# Reading a Binder Interface on NrdR, One Substitution at a Time

An arginine on a target helix gives this site its character: its long side chain can pair with an acid through its charge and pack against greasy or aromatic groups along its length. The target is the transcriptional repressor NrdR from Lachnospiraceae, which in bacteria controls the genes for ribonucleotide reductase. The binder is a 71-residue, three-helix miniprotein.

Target sequence: MCGKRFTTYEKVETIPLIIIKKDNNREQYNRKKIENGVLRACYKRPVSADAIQKTVDAIETKIFSLEAKEIPSSTIGEIVMEEMKSLDEVAYVRFASVYREFKDVNTFMDELKKILDN

Starting binder: GLSEREMRRALRRLARRYFPDAPSRVEDILDALVKDVDDPDFLSEDDDDAYDWAKSVARTLRRIARLAAEQ

Co-folded model of the target and the binder:
């Protein structure tokens, strides 16, 4: 999108961003992990490669806009789910089913309600 | 467990219960997810991580459908 600037920030810089996982272990932010998650969620969906890349770019932009040195992985997951709603509803529910670990019907249906509120 | 037909029936009933004003959009989403559960292409991935992820999706949907059928 940026005509005169770097094509993408994910290609030219070491990103000083740490992800705090659920077990409190820390890892460096890795765009490829986000991209792979979105790709898996879009298996067999009528979603173009361009739409997937734009979605990952939007996710990455939101992550960096937080201007934080450390971010919980749960925050990353929420950003991904928010952007996935606009990409493909089935892919969104696939992704949420892995991240939310639904154990009851009400929690599952509450998540589906978020799609309708979009 | 439940067959694809039984899962679809239970999940469609659930959609109509929770979204009585506009159930069809949710029904379409749930119908697509039910197809994933028995889709050999969805479950047949090239690497173990993608395969495990796909099985996790299918397992969650089967759990929800079973609970819906038991209400």
């Amino acid at each position: 999108m940026c005509g005169k600037r770097f094509t993408t920030y994910e290609k030219v810089e070491t990103i000083p961003l740490i992800i705090i996982k659920k077990d409190n272990n820390r890892e460096q932010y890795n765009r490829k992990k986000i991209e792979n998650g979105v790709l898996r969620a879009c298996y067999k969906r009528p979603v173009s490669a361009d739409a997937i890349q734009k979605t990952v770019d939007a996710i990455e932009t939101k992550i960096f806009s937080l201007e934080a040195k450390e971010i919980p992985s749960s925050t990353i997951g929420e950003i991904v789910m928010e952007e996935m709603k606009s990409l493909d509803e089935v892919a969104y529910v696939r992704f949420a089913s892995v991240y939310r670990e639904f154990k009851d019907v009400n929690t599952f249906m509450d998540e589906l309600k978020k799609i309708l509120d979009n | 467990g439940l067959s694809e037909r039984e899962m679809r029936r239970a999940l469609r009933r659930l959609a109509r219960r929770y979204f009585p004003d506009a159930p069809s959009r949710v029904e379409d989403i749930l119908d697509a997810l039910v197809k994933d559960v028995d889709d050999p292409d969805f479950l047949s991935e090239d690497d173990d991580d993608a395969y495990d992820w796909a099985k996790s999706v299918a397992r969650t949907l089967r759990r929800i459908a079973r609970l819906a059928a038991e209400q």

That arginine is R94. Nearby, target residues V105, F108, M109, L112 and L116 offer a greasy helical surface, while R40, Y43 and K44 form a more polar edge. Every structure and every binding outcome here is computed; none has been measured at the bench. Each candidate is compared with the reference, the best design so far, which at first is the starting binder.

## 1. Positions 36, 42 and 64

The substitutions are D to Q at position 36, F to D at position 42 and I to Y at position 64. In the reference, D36 on helix 2 forms a salt bridge with target R94, loop residue F42 packs against Y43 and R94, and I64 on helix 3 packs against V105 and F108.

The triple variant is thought to leave this binder far less able to bind the target, so the reference stands. The model settles on no reliable placement, so there are no new contacts to read. Losing a charge pair and an aromatic side chain may both hurt, but the three effects cannot be separated.

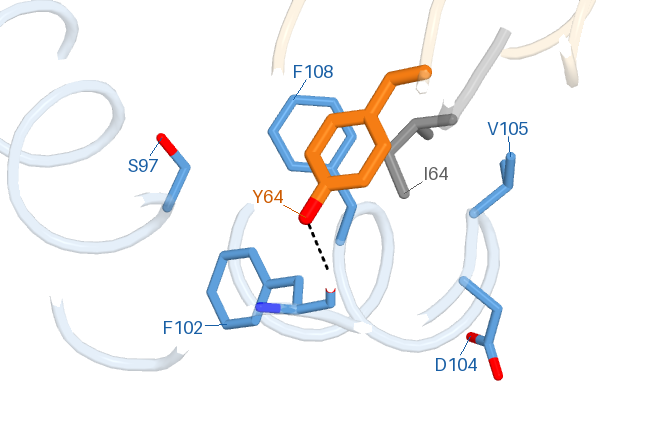
Close-up of I to Y at position 64, with the old side chain in gray, the new one in orange and target residues S97, F102, D104, V105 and F108 in blue. Each close-up shows one of several predicted models, with close polar atoms joined by dashes; the text follows the consensus of the predictions, so the two can differ.

## 2. Positions 36 and 57

The substitutions are D to A at position 36 and V to S at position 57. D36 holds its salt bridge with target R94, and V57 on helix 3 packs against the same arginine.

Note: this pair is expected to leave the strength of the complex about unchanged, and the reference is kept. A36 and S57 make only glancing contact with the target. Elsewhere, binder D39 gains a hydrogen bond to Y43, and F42 packs on R40 while its backbone hydrogen-bonds to that residue. These gains may offset the lost charge pair.

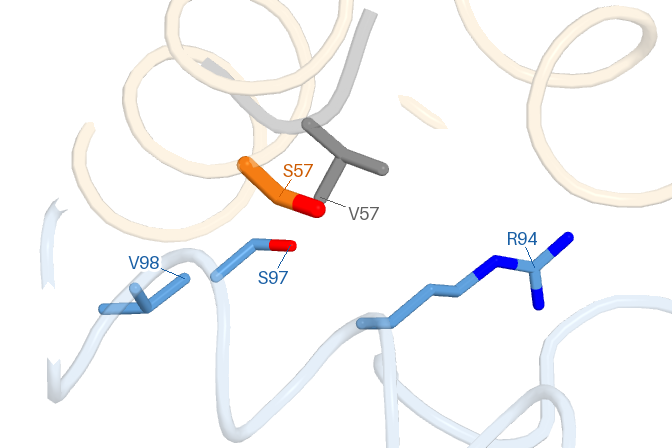
Close-up of V to S at position 57, with target residues R94, S97 and V98.

## 3. Positions 30 and 57

The substitutions are L to Y at position 30 and V to Q at position 57. L30 on helix 2 packs against target F108; V57 packs against R94.

Against the running best, this candidate likely loses on binding, and by a wide margin. The reference does not change. Again the model gives no trustworthy pose. Tyrosine is bulkier and more polar than leucine, and glutamine more polar than valine, so either could disturb a greasy contact.

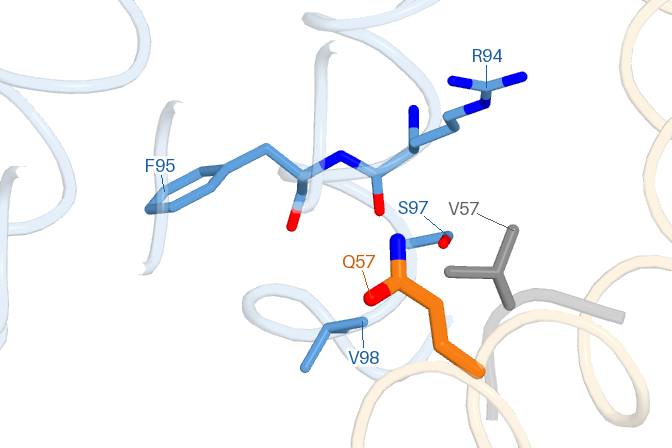
Close-up of V to Q at position 57, laid onto the earlier design's pose, with target residues R94, F95, S97 and V98.

## 4. Positions 26 and 45

The substitutions are V to I at position 26 and E to R at position 45. V26 on helix 2 packs against target L116, while loop residue E45 has no lasting contact with the target.

The double variant is thought to leave this binder better able to bind the target, and it becomes the reference. I26 reaches L112 as well as L116, R45 packs on Y43, and binder I29 gains V93. Isoleucine's extra carbon plausibly helps cover the greasy surface, though the share owed to R45 is unknown.

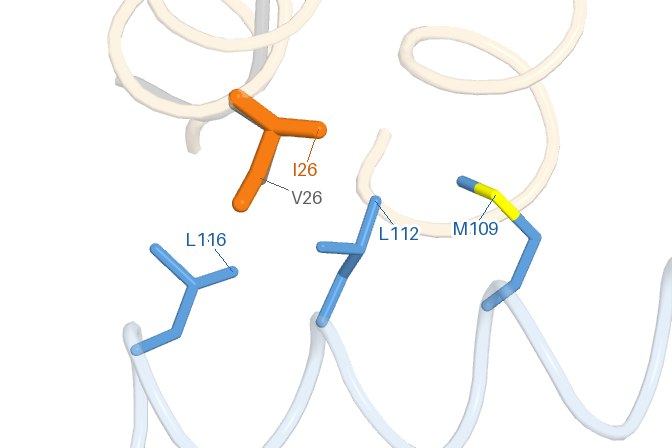
Close-up of V to I at position 26, with target residues M109, L112 and L116.

## 5. Positions 14, 19 and 42

The substitutions are L to N at position 14, F to Y at position 19 and F to M at position 42. L14 on helix 1 packs against target V105 and M109. F19, in the loop after that helix, packs against M109, K113 and L116, and F42 against Y43 and R94.

Note: this trio is expected to weaken the complex severely, so the reference stays. N14 keeps V105 but loses M109. Y19 retains its packing and adds a hydrogen bond to the backbone of M109, and M42 keeps both partners. Binder Y18 and I29 also lose greasy contacts. Polar asparagine on a greasy patch is one likely contributor.

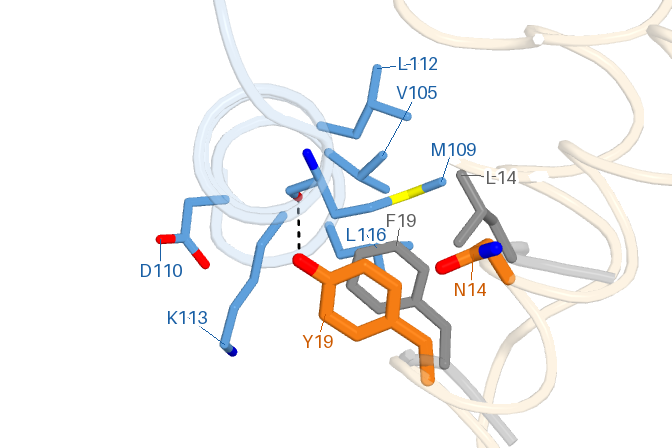
Close-up of F to Y at position 19 and L to N at position 14, with target residues V105, M109, D110, L112, K113 and L116.

## 6. Positions 51, 53 and 54

The substitutions, all on helix 3, are Y to R at position 51, W to H at position 53 and A to N at position 54. W53 packs against target R40, A41, R94 and V98; Y51 and A54 have no lasting target contact.

Against the running best, this candidate likely wins on binding, and it becomes the reference. H53 keeps R40, A41 and V98 but gives up R94. R51 still has no steady partner, and N54 only brushes R40 and Y43. Nearby, D49 gains R40 and L33 gains V90, while D41 stops packing on Y43. These contacts do not clearly explain the gain.

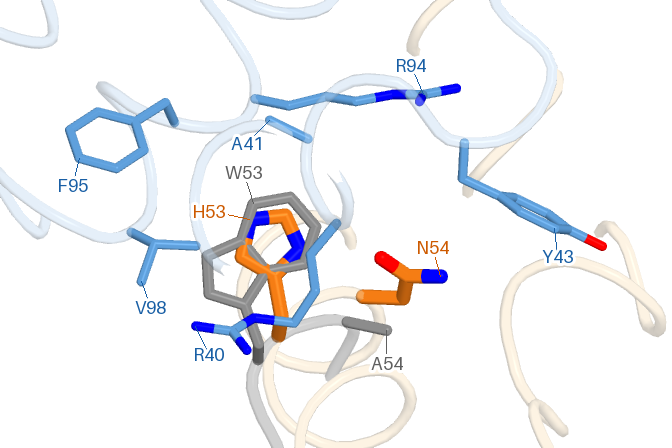
Close-up of W to H at position 53 and A to N at position 54, with target residues R40, A41, Y43, R94, F95 and V98.

## 7. Positions 25 and 33

The substitutions, both on helix 2, are R to Y at position 25 and L to W at position 33. R25 forms a salt bridge with target E89 and packs on L116; L33 packs against V90 and V93.

The double variant is thought to leave this binder much less able to bind the target, and the reference is retained. Y25 hydrogen-bonds to E89 and packs on E89, I115 and L116. W33 keeps V93, loses V90, and reaches S97 and F108. The lost charge pair and the bulk of tryptophan are both plausible causes.

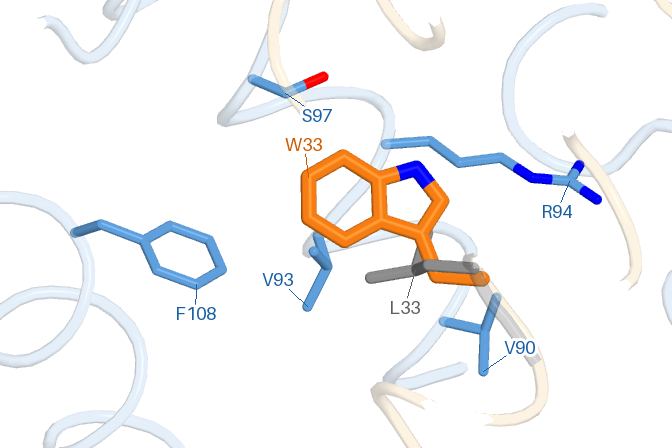
Close-up of L to W at position 33, with target residues V90, V93, R94, S97 and F108.

## 8. Positions 14, 39 and 60

The substitutions are L to E at position 14, D to E at position 39 and T to L at position 60. L14 packs on target V105 and M109, and loop residue D39 grazes K44. T60 on helix 3 hydrogen-bonds to the backbone of S97 and packs on S97 and F102.

Note: this trio is expected to weaken the complex greatly, leaving the reference in place. The binder shifts on the target. E14 loses M109, E39 gains a salt bridge with K44, and L60 adds F108 but drops its hydrogen bond. A charged glutamate against greasy V105 is a likely problem, though not an isolated one.

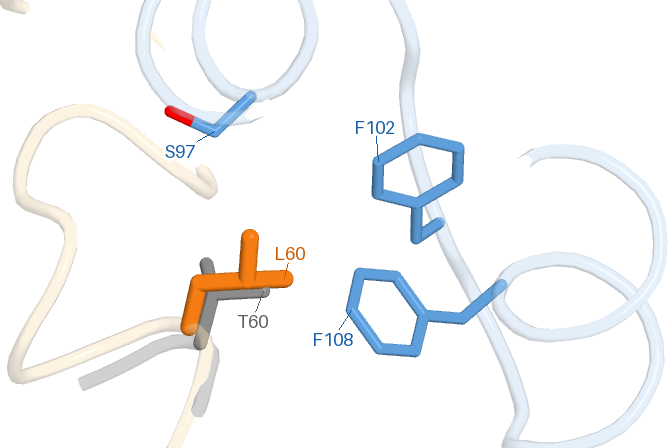
Close-up of T to L at position 60, with target residues S97, F102 and F108.

## 9. Positions 19 and 45

The substitutions are F to V at position 19 and R to F at position 45. F19 packs on target M109, K113 and L116; R45 packs on Y43.

Against the running best, this candidate likely loses on binding, so the reference remains. V19 keeps K113 and L116 but not M109, while F45 still packs on Y43. D41's backbone hydrogen bond to Y43 disappears, as do D49's contact with R40 and H53's with A41. Those losses at the polar edge may contribute.

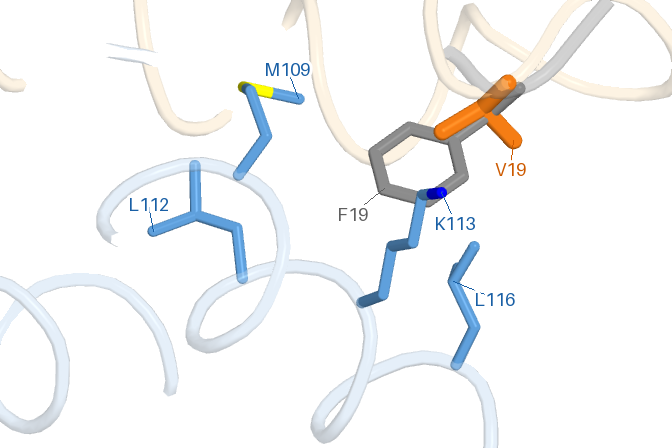
Close-up of F to V at position 19, with target residues M109, L112, K113 and L116.

## 10. Positions 14 and 57

The substitutions are L to M at position 14 and V to Y at position 57. L14 packs on target V105 and M109; V57 packs on R94.

The double variant is thought to leave this binder less able to bind the target, and the reference holds. M14 keeps both partners, and Y57 adds S97 to R94. However, contacts from D49 to R40, H53 to A41 and I64 to V105 are lost. Tyrosine's added bulk may disturb its surroundings.

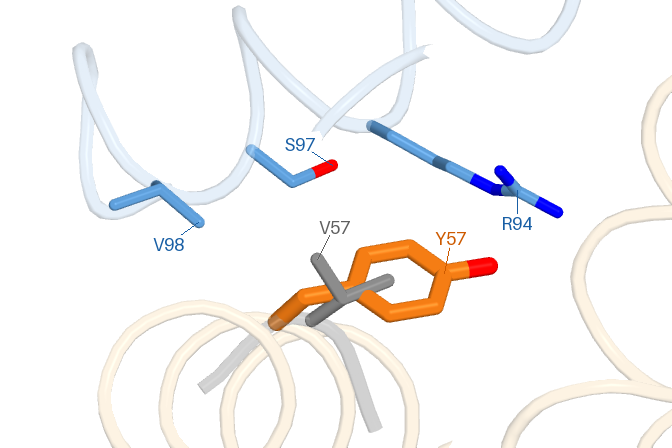
Close-up of V to Y at position 57, with target residues R94, S97 and V98.

## 11. Positions 61 and 64

The substitutions, both on helix 3, are L to I at position 61 and I to M at position 64. L61 only skims target F108, while I64 packs on D104, V105 and F108.

Note: this pair is expected to strengthen the complex with the target, and it becomes the reference. I61 now packs firmly on F108, and M64 keeps its partners while adding F102. Some contacts from Y18, T60 and R63 are lost. Methionine's long, greasy side chain probably suits this patch.

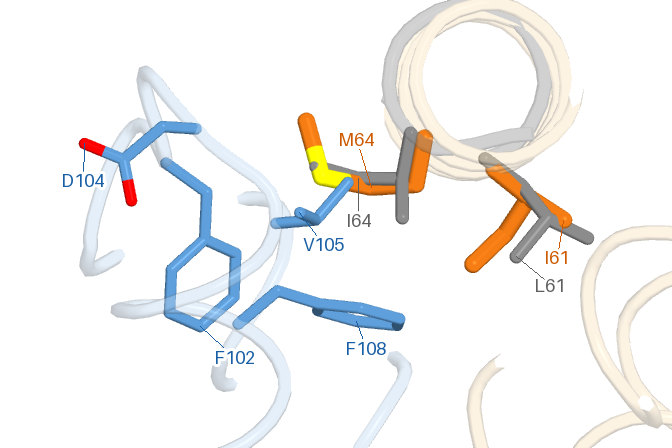
Close-up of I to M at position 64 and L to I at position 61, with target residues F102, D104, V105 and F108.

## 12. Positions 19 and 33

The substitutions are F to Y at position 19 and L to P at position 33. F19 packs on target M109, K113 and L116; L33 packs on V90 and V93.

Against the running best, this candidate likely loses on binding by a large margin, and the reference is unchanged. No dependable pose emerges. Proline tends to break helices, and position 33 lies in helix 2, so it is the likelier culprit.

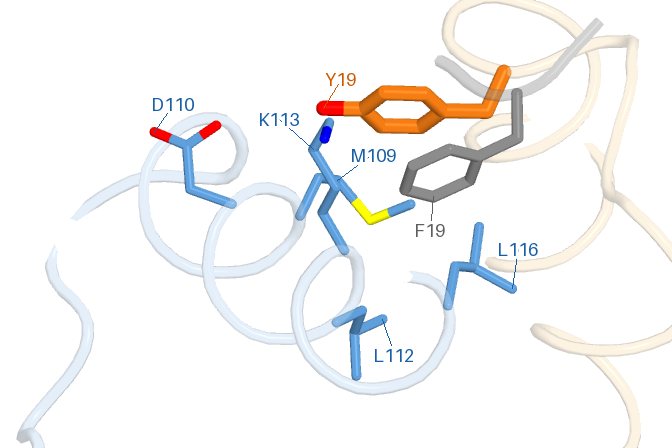
Close-up of F to Y at position 19, laid onto the earlier design's pose, with target residues M109, D110, L112, K113 and L116.

## 13. Positions 30, 42 and 50

The substitutions are L to N at position 30, F to H at position 42 and A to G at position 50. L30 packs on target F108 and L112, F42 on Y43 and R94, and A50 of helix 3 on R40.

The triple variant is thought to leave this binder far less able to bind the target, so the reference stays. N30 and G50 merely graze their old partners, and H42 has no lasting contact. Replacing greasy leucine with polar asparagine probably hurts, alongside the loss of F42's packing.

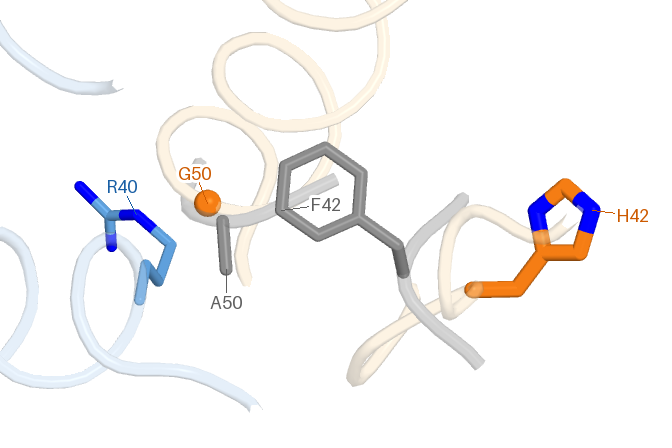
Close-up of F to H at position 42 and A to G at position 50, with the old binder laid onto the new pose and target residue R40.

## 14. Positions 19 and 33

The substitutions are F to L at position 19 and L to Q at position 33. F19 packs on target M109, K113 and L116; L33 packs on V90 and V93.

Note: this pair is expected to leave binding about unchanged, and the reference is kept. L19 loses only M109. Q33 keeps V93 and hydrogen-bonds to the backbone of V90, which may compensate for its lost packing there.

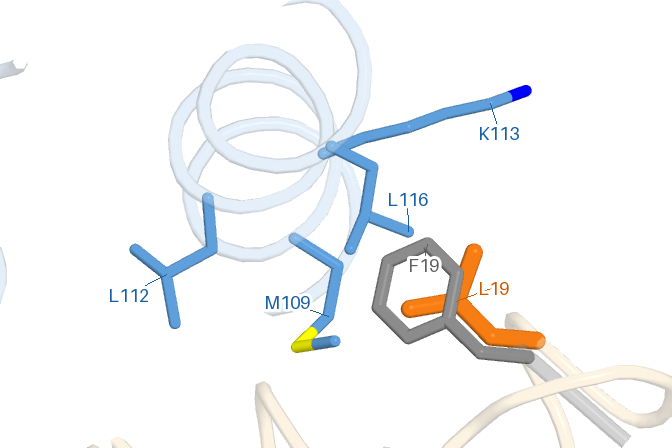
Close-up of F to L at position 19, with target residues M109, L112, K113 and L116.

## 15. Positions 19 and 63

The substitutions are F to Q at position 19 and R to E at position 63. F19 packs on target M109, K113 and L116, while R63 on helix 3 only grazes F102 and K103.

Against the running best, this candidate likely ties on binding, so the reference does not move. Q19 retains K113 and L116, E63 has no steady partner, and I29 gains V93. R63 had little contact to lose, which may be why its reversed charge costs little.

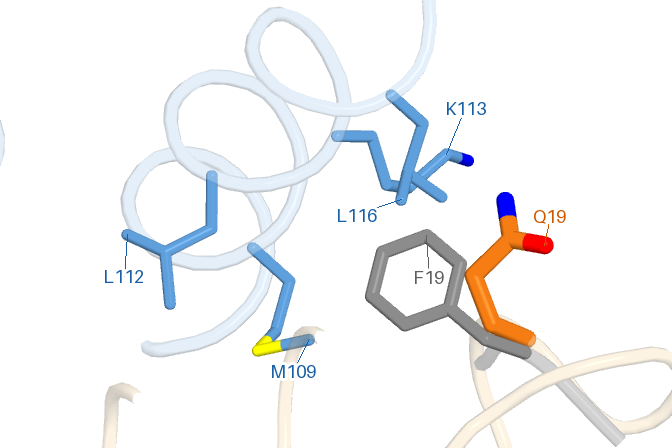
Close-up of F to Q at position 19, with target residues M109, L112, K113 and L116.

## 16. Positions 15, 25 and 33

The substitutions are A to G at position 15, R to D at position 25 and L to A at position 33. A15 on helix 1 skims target M109, R25 pairs with E89 and packs on L116, and L33 packs on V90 and V93.

The triple variant is thought to leave this binder much less able to bind the target, and the reference survives. G15 still skims M109, but D25 and A33 keep no steady contact. An acid near E89 should repel it, and alanine is too small to replace leucine's packing.

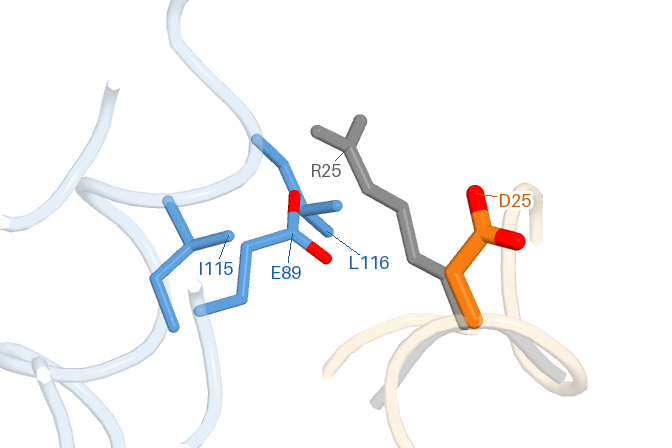
Close-up of R to D at position 25, with target residues E89, I115 and L116.

## 17. Positions 45 and 53

The substitutions are R to G at position 45 and H to F at position 53. R45 packs on target Y43; H53 packs on R40, A41 and V98.

Note: this pair is expected to leave the complex about as strong as before, and the reference is kept. G45 loses Y43, while F53 adds R94 and F95 to its partners. The larger aromatic's contacts may balance the loss in the loop.

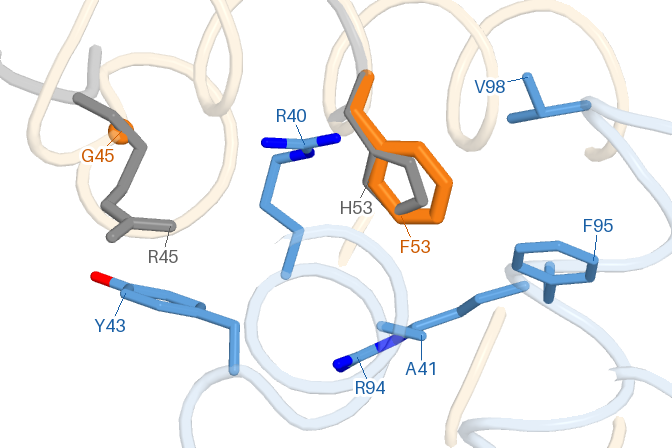
Close-up of H to F at position 53 and R to G at position 45, with target residues R40, A41, Y43, R94, F95 and V98.

## 18. Positions 57 and 68

The substitutions, both on helix 3, are V to D at position 57 and A to V at position 68. V57 packs on target R94, and A68 grazes V105.

Against the running best, this candidate likely loses on binding, and heavily; the reference stands. Yet D57 gains a salt bridge with R94 and a hydrogen bond to S97, while V68 loses its slight touch. L30 also loses L112. The contacts do not explain so large a drop.

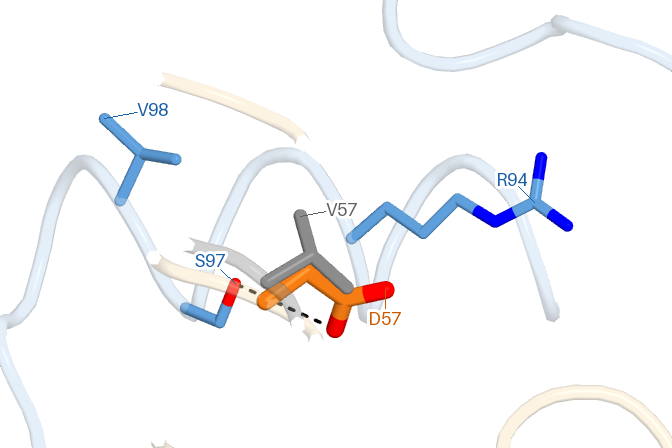
Close-up of V to D at position 57, with target residues R94, S97 and V98.

## The final design

The best design is the reference set at positions 61 and 64. It also carries the earlier changes at 26, 45, 51, 53 and 54, and is predicted to bind far better than the starting binder.

Final binder: GLSEREMRRALRRLARRYFPDAPSRIEDILDALVKDVDDPDFLSRDDDDARDHNKSVARTIRRMARLAAEQ

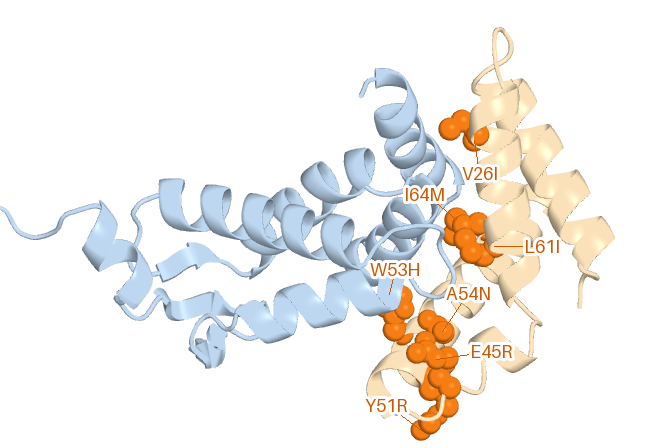
The whole final complex, with the target in pale blue, the binder in pale orange and the side chains that differ from the start as orange spheres.

## What this target wants from a binder

The predictions favor a greasy core. Binder L14, I26, L30, I61 and M64 cover target V105, F108, M109, L112 and L116. Polar or charged replacements at 14 and 30 appear only in candidates predicted to do far worse, and even methionine at 14 sits in a losing pair. Position 19 is more tolerant: leucine and glutamine each appear in a predicted tie, valine in a loss.

Around this core, R25 suits E89, and both its replacements fall in heavily losing groups, though L33 changes each time. At 33, leucine is a sound choice and glutamine may serve, but proline, tryptophan and alanine are best avoided. F42 is worth keeping beside Y43 and R94: aspartate, methionine and histidine all occur in poor combinations.

Near R94, D36 offers a matching charge, yet one pair without it ties. Small V57 seems safest; serine ties, while glutamine, tyrosine and aspartate accompany losses. At the polar edge, position 53 accepts histidine or phenylalanine, and R45 is helpful at most, since glycine there appears in a tie.

Most substitutions were tested in company, so these are leanings rather than rules. The broad lesson is to match grease with grease, set charge against opposite charge, and remember that an added salt bridge does not guarantee a better predicted binder.